Stepwise mutation of a nanobody against a polyketide cyclase/dehydrase

The target was a polyketide cyclase/dehydrase from Oscillospiraceae.

Target sequence: MKRERISQMAAVLHAPVEQVWNVVTDNTDWSWRSDLCAIKEKPDGVTFIEYPKKGSETVFRIVKKDPYRLYAFHMEHAMFTGEWTGEFSKAPSGGTCIVFTERLRIRNPVIWLLSFALMDLHGMQERYFHDLRVKLGEKSDEEA

Starting nanobody, numbered sequentially along the chain: EVQLVESGGGLVQAGGSLRLSCVASGIISNADPMAWYRQPPGNERDWVATIFDDKTYYADSVKGRFTVSRDNAKNTLYLQMNSLEPEDTATYYCWDYSRMIWGQGTLVTVSS

This is the structural model for those sequences.
Amino acid sequence: MKRERISQMAAVLHAPVEQVWNVVTDNTDWSWRSDLCAIKEKPDGVTFIEYPKKGSETVFRIVKKDPYRLYAFHMEHAMFTGEWTGEFSKAPSGGTCIVFTERLRIRNPVIWLLSFALMDLHGMQERYFHDLRVKLGEKSDEEA
Amino acid sequence: EVQLVESGGGLVQAGGSLRLSCVASGIISNADPMAWYRQPPGNERDWVATIFDDKTYYADSVKGRFTVSRDNAKNTLYLQMNSLEPEDTATYYCWDYSRMIWGQGTLVTVSS
């Protein structure tokens, strides 16, 4: 595990956990994602492919789907492999706490070093959380 | 450490049926996607069927003939194979997506 990048972000959402879960896990309704052209599901029921507006596709394979609690998948890309884990729980305020963790292993050691300058993993997660809040009809924490 | 052990393979004539079993040494649940793959002689492993979240998925070549199921209380995955054809001849493997482990395989030979 020598060329690894880890990025984790948390958020508290007003929507109930079932609604948040359904939005995150529904690969047929992806248009809320500002970074994607398409998601295509494979016939095996566990594999889906995200086609971004820029760059090459990432192949995802679901490794755990425990409703309203834990969603996890393995990722394959030309430049990296990795794992994604989404943890869901009820917030004390009555909404949903989410903690999303992305663990990337960069295939090339030179690209691994460059990735700290060229890949904004935190910004990608922020874009995802922003798109999710918009889909749910919620304002960002900055506007609350 | 969890292991998967397939059984139920053998020699069967075309048109016949077999039921394969895959016993896990650890707990499996509906949250854990499980699959059957097969490797025909001299070829790569091909996906056959998946069971996940009470849904089943099948390769086009086996739809209507094969049924995947599981019994979580027994930590066992099943593949019921009907109307077998010589092209179904392969070593059949059980795959656990969450633990990323394979079984050792069970050979199915379908004679014409």
């Amino acid at each position: 595990m020598k060329r690894e990048r880890i990025s984790q972000m948390a958020a508290v959402l007003h929507a109930p956990v079932e609604q948040v879960w359904n939005v995150v896990t529904d690969n047929t309704d992806w248009s809320w994602r500002s970074d994607l052209c398409a998601i295509k599901e494979k016939p095996d029921g566990v594999t889906f492919i995200e086609y971004p507006k820029k760059g090459s596709e990432t192949v995802f394979r679901i490794v755990k789907k425990d409703p309203y609690r834990l969603y996890a998948f393995h990722m394959e890309h030309a430049m990296f492999t990795g794992e994604w884990t989404g943890e869901f729980s009820k917030a004390p305020s009555g909404g949903t706490c989410i903690v999303f963790t992305e663990r990337l292993r960069i295939r090339n050691p030179v690209i691994w070093l460059l990735s700290f300058a060229l890949m904004d993993l935190h910004g990608m997660q922020e874009r995802y959380f922003h798109d999710l809040r918009v889909k749910l009809g919620e304002k960002s924490d900055e506007e609350a | 450490e969890v292991q998967l052990v397939e059984s139920g393979g053998g020699l069967v004539q075309a048109g016949g049926s077999l039921r394969l079993s895959c016993v896990a040494s650890g707990i499996i649940s509906n949250a854990d996607p499980m699959a059957w793959y097969r490797q025909p002689p001299g070829n790569e492993r091909d996906w056959v069927a998946t069971i996940f979240d009470d849904k089943t998925y099948y390769a086009d070549s086996v739809k209507g003939r094969f049924t995947v199921s599981r019994d979580n209380a027994k930590n066992t995955l099943y593949l019921q194979m009907n109307s077998l054809e010589p092209e179904d001849t392969a070593t059949y493997y059980c795959w656990d997506y969450s633990r990323m482990i394979w079984g050792q395989g069970t050979l199915v030979t379908v004679s014409s």

All structures here were modeled rather than measured, so every effect on binding should be read as a prediction.

Round 1. The first mutation was D32I, in CDR1 of the nanobody, where Asp32 formed a salt bridge with Lys64 of the target. The change was predicted to stabilize the complex, and it became part of the parent sequence, the best design so far and the basis for the next round. Ile32 only grazed target Val63, but the neighboring nanobody residue Ala31 now rested against Lys64. Exposed salt bridges often contribute little because water competes for both charges, so closer packing along this target strand may have outweighed the lost ion pair.

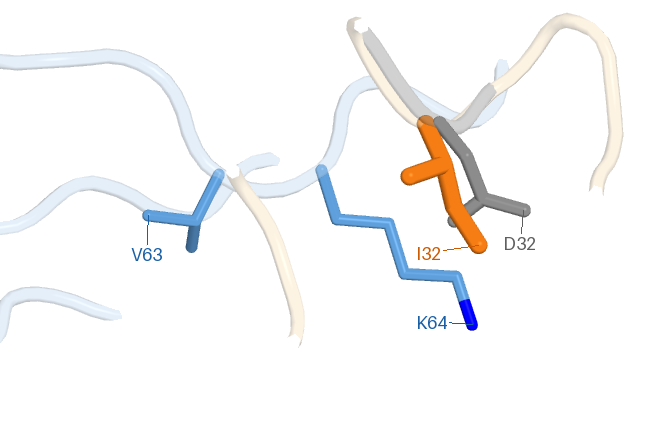
D32I is shown beside target Val63 and Lys64, with the old side chain in gray, the new one in orange and target residues in blue. The close-ups each come from a single predicted structure, whose polar contacts are dashed; the description keeps to bonds found in a majority of the models.

Round 2. Y57A shortened a CDR2 side chain to a methyl group. Tyr57 had lain against Asp44 and Gly45 in a loop of the target. The calculation strongly disfavored the mutation, and the parent sequence was kept. No reliable bound arrangement emerged for the variant. Glycine leaves its backbone exposed for a flat ring to cover, and alanine was probably too small to reach that surface.

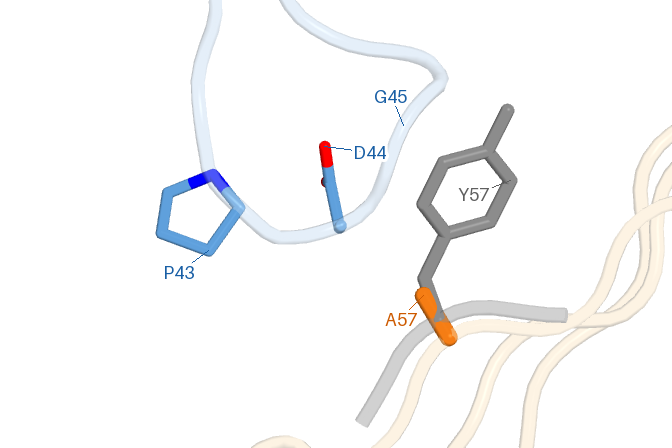
Y57A is shown with target Pro43, Asp44 and Gly45.

Round 3. A31V in CDR1 was combined with F52L in CDR2. Ala31 touched target Lys64 and Asp66 and shared a backbone-to-backbone hydrogen bond with Lys65, while Phe52 lay against target Val46, Ile62 and Lys65. The double mutant was predicted to bind more tightly, and both mutations were carried forward. Val31 preserved the hydrogen bond and both contacts, and also packed against Lys65. Leu52 gave up Val46 but held Ile62 and Lys65. Valine suits an extended backbone, and leucine can fit against the hydrocarbon stem of a lysine, so either could have helped. Their contributions could not be separated.

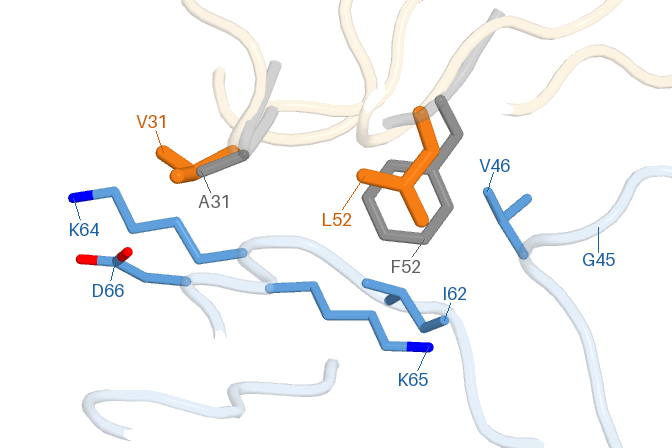
A31V and F52L are shown with target Val46, Ile62, Lys64, Lys65 and Asp66.

Round 4. P33I replaced the CDR1 proline that sat against three hydrophobic target residues, Val46, Ile62 and Val63. A large destabilization of the complex was predicted, so Pro33 stayed. The model could not place this variant on the target with confidence. Isoleucine is nonpolar too, which suggested that hydrophobicity was not enough here. The compact proline ring may have fitted the patch while also restraining the CDR1 backbone.

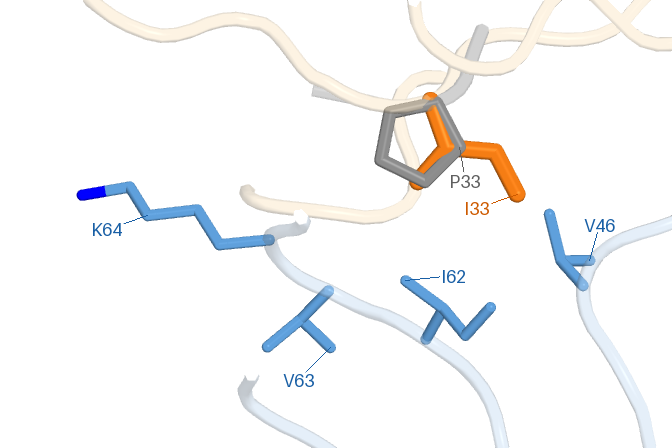
P33I is overlaid on the pose of the parent sequence, next to target Val46, Ile62, Val63 and Lys64.

Round 5. I32D restored the original aspartate in CDR1, and L52Y placed a phenol ring in CDR2. Ile32 had been in light contact with target Val63, and Leu52 had packed against Ile62 and Lys65. This pair was heavily disfavored by the calculation and was dropped. There was no dependable pose to inspect. The reversion may have surrendered the gain of round 1, and tyrosine may have brought a hydroxyl too near the nonpolar Ile62. Ring size alone was a less likely cause, since phenylalanine had been accommodated at position 52 earlier.

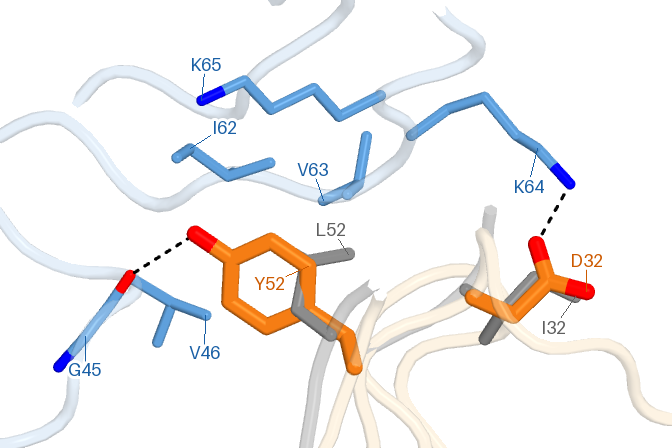
L52Y and I32D are shown with target Val46, Ile62, Val63, Lys64 and Lys65.

Round 6. P33A was paired with S98N in CDR3. Pro33 covered target Val46, Ile62 and Val63, whereas Ser98 only brushed Val63 and Lys64. The variant was predicted to bind much more weakly, and neither mutation was retained. Its position on the target was left uncertain. Alanine offers less nonpolar surface and more backbone freedom than proline, making it the likelier cause, although an effect of the asparagine could not be excluded.

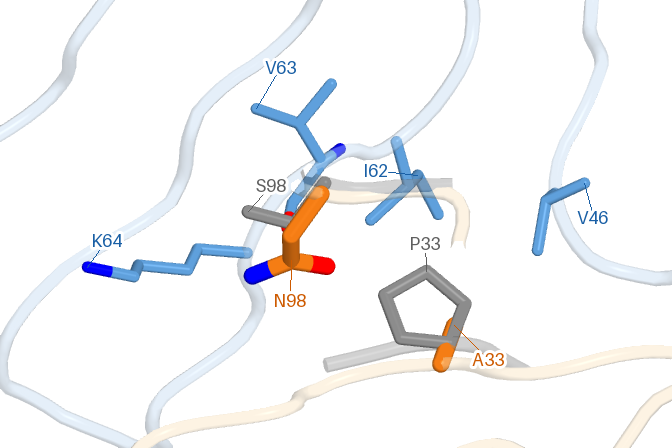
P33A and S98N are superimposed on the pose of the parent sequence, near target Val46, Ile62, Val63 and Lys64.

Round 7. P33A appeared again, now with Y97V in CDR3. Both of the original nanobody residues touched target Val46, and Pro33 also reached Ile62 and Val63. The two mutations were predicted to destabilize the complex severely, leaving the parent sequence in place. Again the model settled on no convincing pose. Shrinking two side chains around Val46 could have uncovered that residue, but the proline substitution alone might have been sufficient, so little could be concluded about valine at position 97.

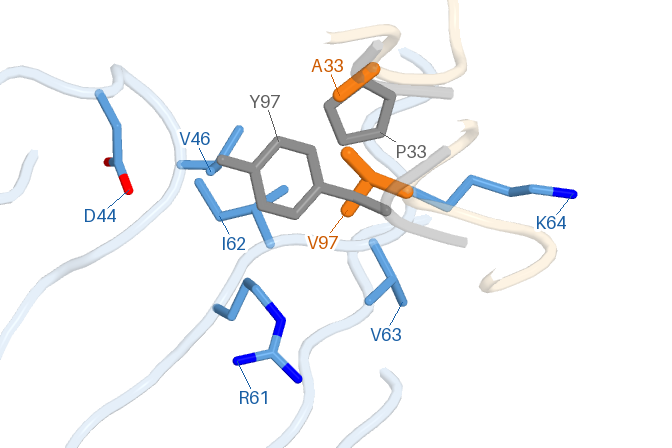
Y97V and P33A are shown with target Asp44, Val46, Ile62 and Val63.

Round 8. Y97D, made alone, exchanged the nanobody ring that leaned on target Val46 for a short, negatively charged side chain. Weaker binding was predicted, though the loss was smaller than in the preceding round, and Tyr97 was kept. Asp97 made only glancing contacts with target Val46, Ile62, Val63 and His74. Nanobody Met100 gained a contact with His74, which evidently did not compensate. A carboxylate is costly to strip of water, and these mostly nonpolar neighbors probably offered it little in return.

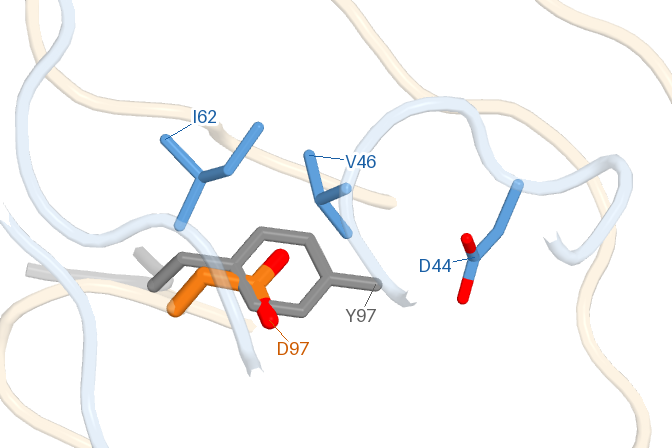
Y97D is shown with target Asp44, Val46 and Ile62.

Round 9. P33T put a small, branched side chain with a hydroxyl where the nanobody's proline met target Val46, Ile62 and Val63. The calculation disfavored it by a wide margin, and the parent sequence was unchanged. No trustworthy model of the complex was obtained. Threonine is close to proline in size, so excess bulk was an unlikely explanation. As with isoleucine, the loss of the ring's shape and backbone restraint seemed more plausible.

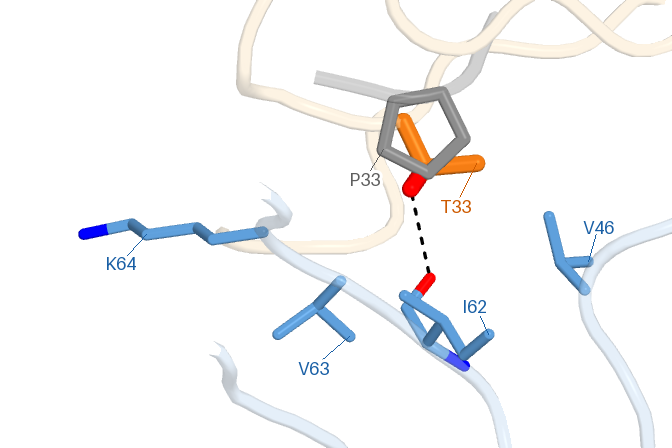
P33T is shown with target Val46, Ile62, Val63 and Lys64.

Round 10. P33L in CDR1 came together with Y57F in CDR2. Pro33 occupied the patch formed by target Val46, Ile62 and Val63, and Tyr57 covered target Asp44 and Gly45. Predicted binding was far weaker, so the pair was discarded. The variant lacked a well-defined pose. Y57F removed only a hydroxyl, whereas P33L disturbed a position already found to be sensitive. Suspicion therefore fell on the leucine, but this round could not judge the phenylalanine separately.

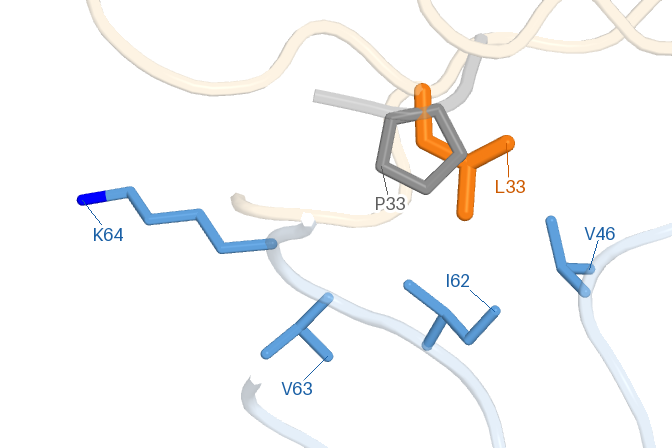
P33L is laid onto the pose of the parent sequence, beside target Val46, Ile62, Val63 and Lys64.

Round 11. Y97F removed the hydroxyl from the CDR3 tyrosine that contacted target Val46. The calculation was essentially indifferent to the mutation, and the parent sequence retained Tyr97. Phe97 rested on Val46 just as the tyrosine had. Taken with the aspartate of round 8, this suggested that the nonpolar ring supplied the useful contact and that the hydroxyl added little.

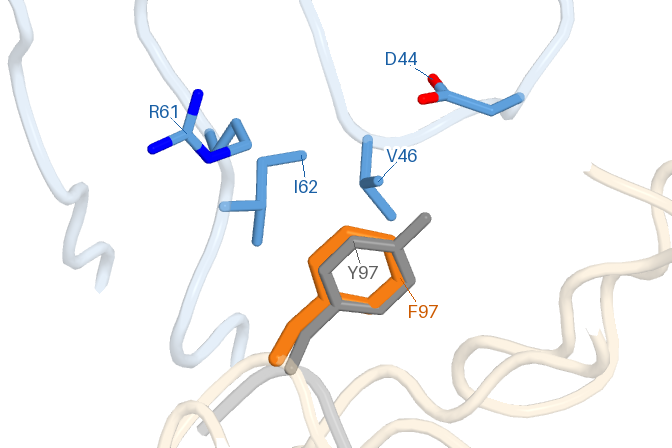
Y97F is shown with target Asp44, Val46, Arg61 and Ile62.

Round 12. Y57T was combined with S98N. Tyr57 of the nanobody lay over target Asp44 and Gly45, and Ser98 sat at the fringe of target Val63 and Lys64. The combination was predicted to destabilize the complex greatly and was not carried forward. Thr57 traded the ring's packing for a hydrogen bond to the backbone of Asp44, Asn98 pressed against Val63, and nanobody Tyr97 gained a hydrogen bond to Asp44. The new polar contacts apparently could not replace a ring over the target loop. That reading agreed with round 2, though Asn98 may have shared responsibility.

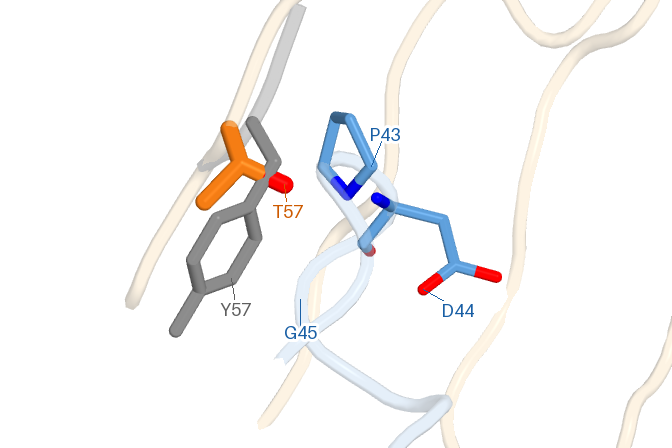
Y57T is shown with target Pro43, Asp44 and Gly45.

Round 13. Two CDR2 mutations, D53G and Y57F, were made together. Asp53 had no persistent contact with the target, while Tyr57 packed against target Asp44 and Gly45. The calculation favored the pair, and both entered the parent sequence. Phe57 kept the same two contacts, and Gly53 remained without a stable partner, so the contacts did not explain the gain. Glycine may have eased a turn in CDR2, or the less polar ring may have been easier to bury, but neither mutation was tested alone. The result did support blaming P33L in round 10.

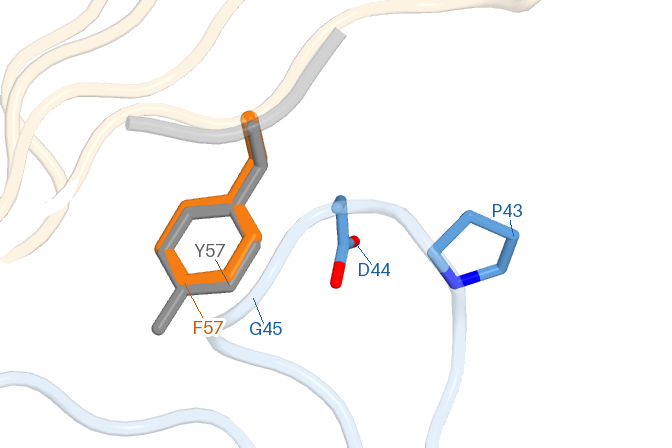
Y57F is shown with target Pro43, Asp44 and Gly45.

Round 14. L52T and F57I introduced two beta-branched residues into CDR2. Leu52 had contacted target Ile62 and Lys65, and Phe57 had covered target Asp44 and Gly45. This variant was predicted to bind far more weakly, and the parent sequence stood. Thr52 lost Ile62 and only skimmed Val46 and Lys65, while Ile57 kept Asp44 but lost Gly45. Nanobody Tyr97 gained packing and a hydrogen bond with target Asp44, plus a backbone hydrogen bond to target Arg61. As in round 12, extra hydrogen bonds seemed a poor exchange for lost packing, although the cost could not be divided between the two mutations.

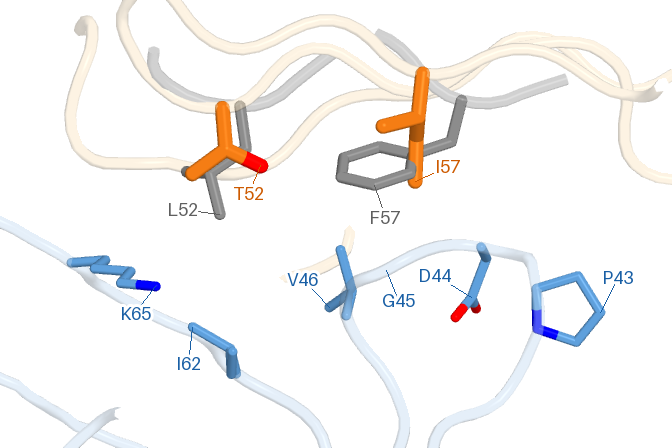
F57I and L52T are shown with target Asp44, Gly45, Val46, Ile62 and Lys65.

Round 15. I32F and P33V altered adjacent CDR1 positions. Ile32 made slight contact with target Val63, and Pro33 nestled against Val46, Ile62 and Val63. The calculation sharply disfavored the double mutant, which was set aside. The model found no credible placement for it. Valine resembles proline in size and hydrophobicity but lacks its ring, so the result fitted the other substitutions at position 33. Any effect of the bulky Phe32 remained unresolved.

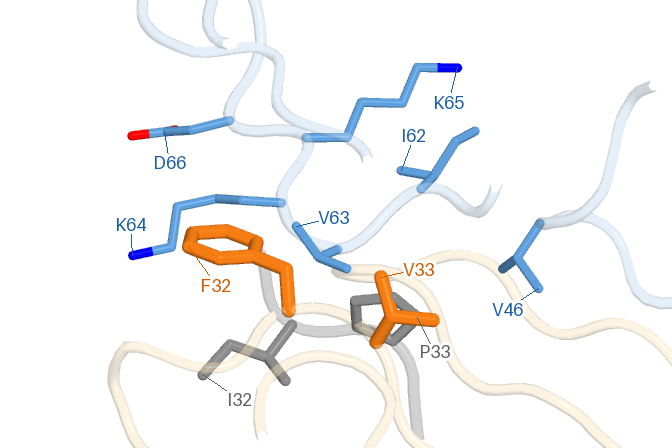
P33V and I32F are shown with target Val46, Ile62, Val63, Lys64, Lys65 and Asp66.

The best design overall came from round 13 and carried A31V, D32I, F52L, D53G and Y57F. It was predicted to bind much more tightly than the starting nanobody, with moderate confidence in the modeled interface.

Final nanobody: EVQLVESGGGLVQAGGSLRLSCVASGIISNVIPMAWYRQPPGNERDWVATILGDKTFYADSVKGRFTVSRDNAKNTLYLQMNSLEPEDTATYYCWDYSRMIWGQGTLVTVSS

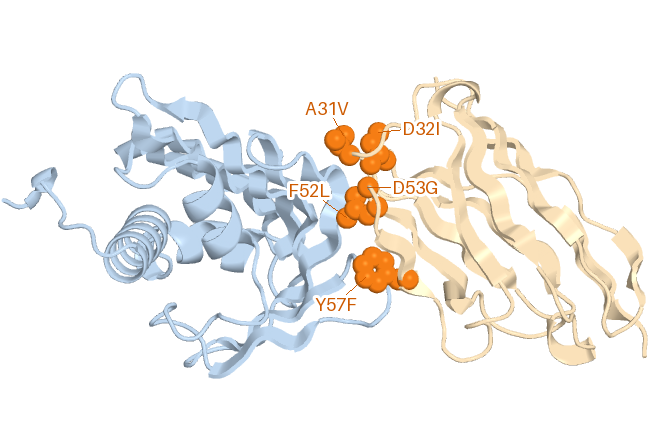
The whole final complex is shown with the target in pale blue, the nanobody in pale orange and the side chains that differ from the start as orange spheres.

On this target, the predictions favored close, largely nonpolar packing against the loop from Pro43 to Val46 and the strand from Ile62 to Asp66. They favored proline at nanobody position 33, against target Val46, Ile62 and Val63, and an aromatic ring at position 57, over target Asp44 and Gly45. Position 97 did equally well with tyrosine or phenylalanine against target Val46. Leucine at 52 and valine at 31, favored as a pair, packed along the strand, with Val31 keeping the backbone hydrogen bond to target Lys65. Isoleucine was preferred at 32 even at the price of a salt bridge, and glycine at 53 was supported only in company with Phe57.

Nanobody Ser98 also rested on target Val63 in the final model. Framework residue Trp47 packed against target Pro43 and Asp44, and Thr50 of CDR2 hydrogen-bonded to the Asp44 backbone, but neither nanobody residue was varied. The predictions argued against replacing Pro33, putting a nonaromatic residue at 57, placing a negative charge at 97, or giving up packing in exchange for additional hydrogen bonds.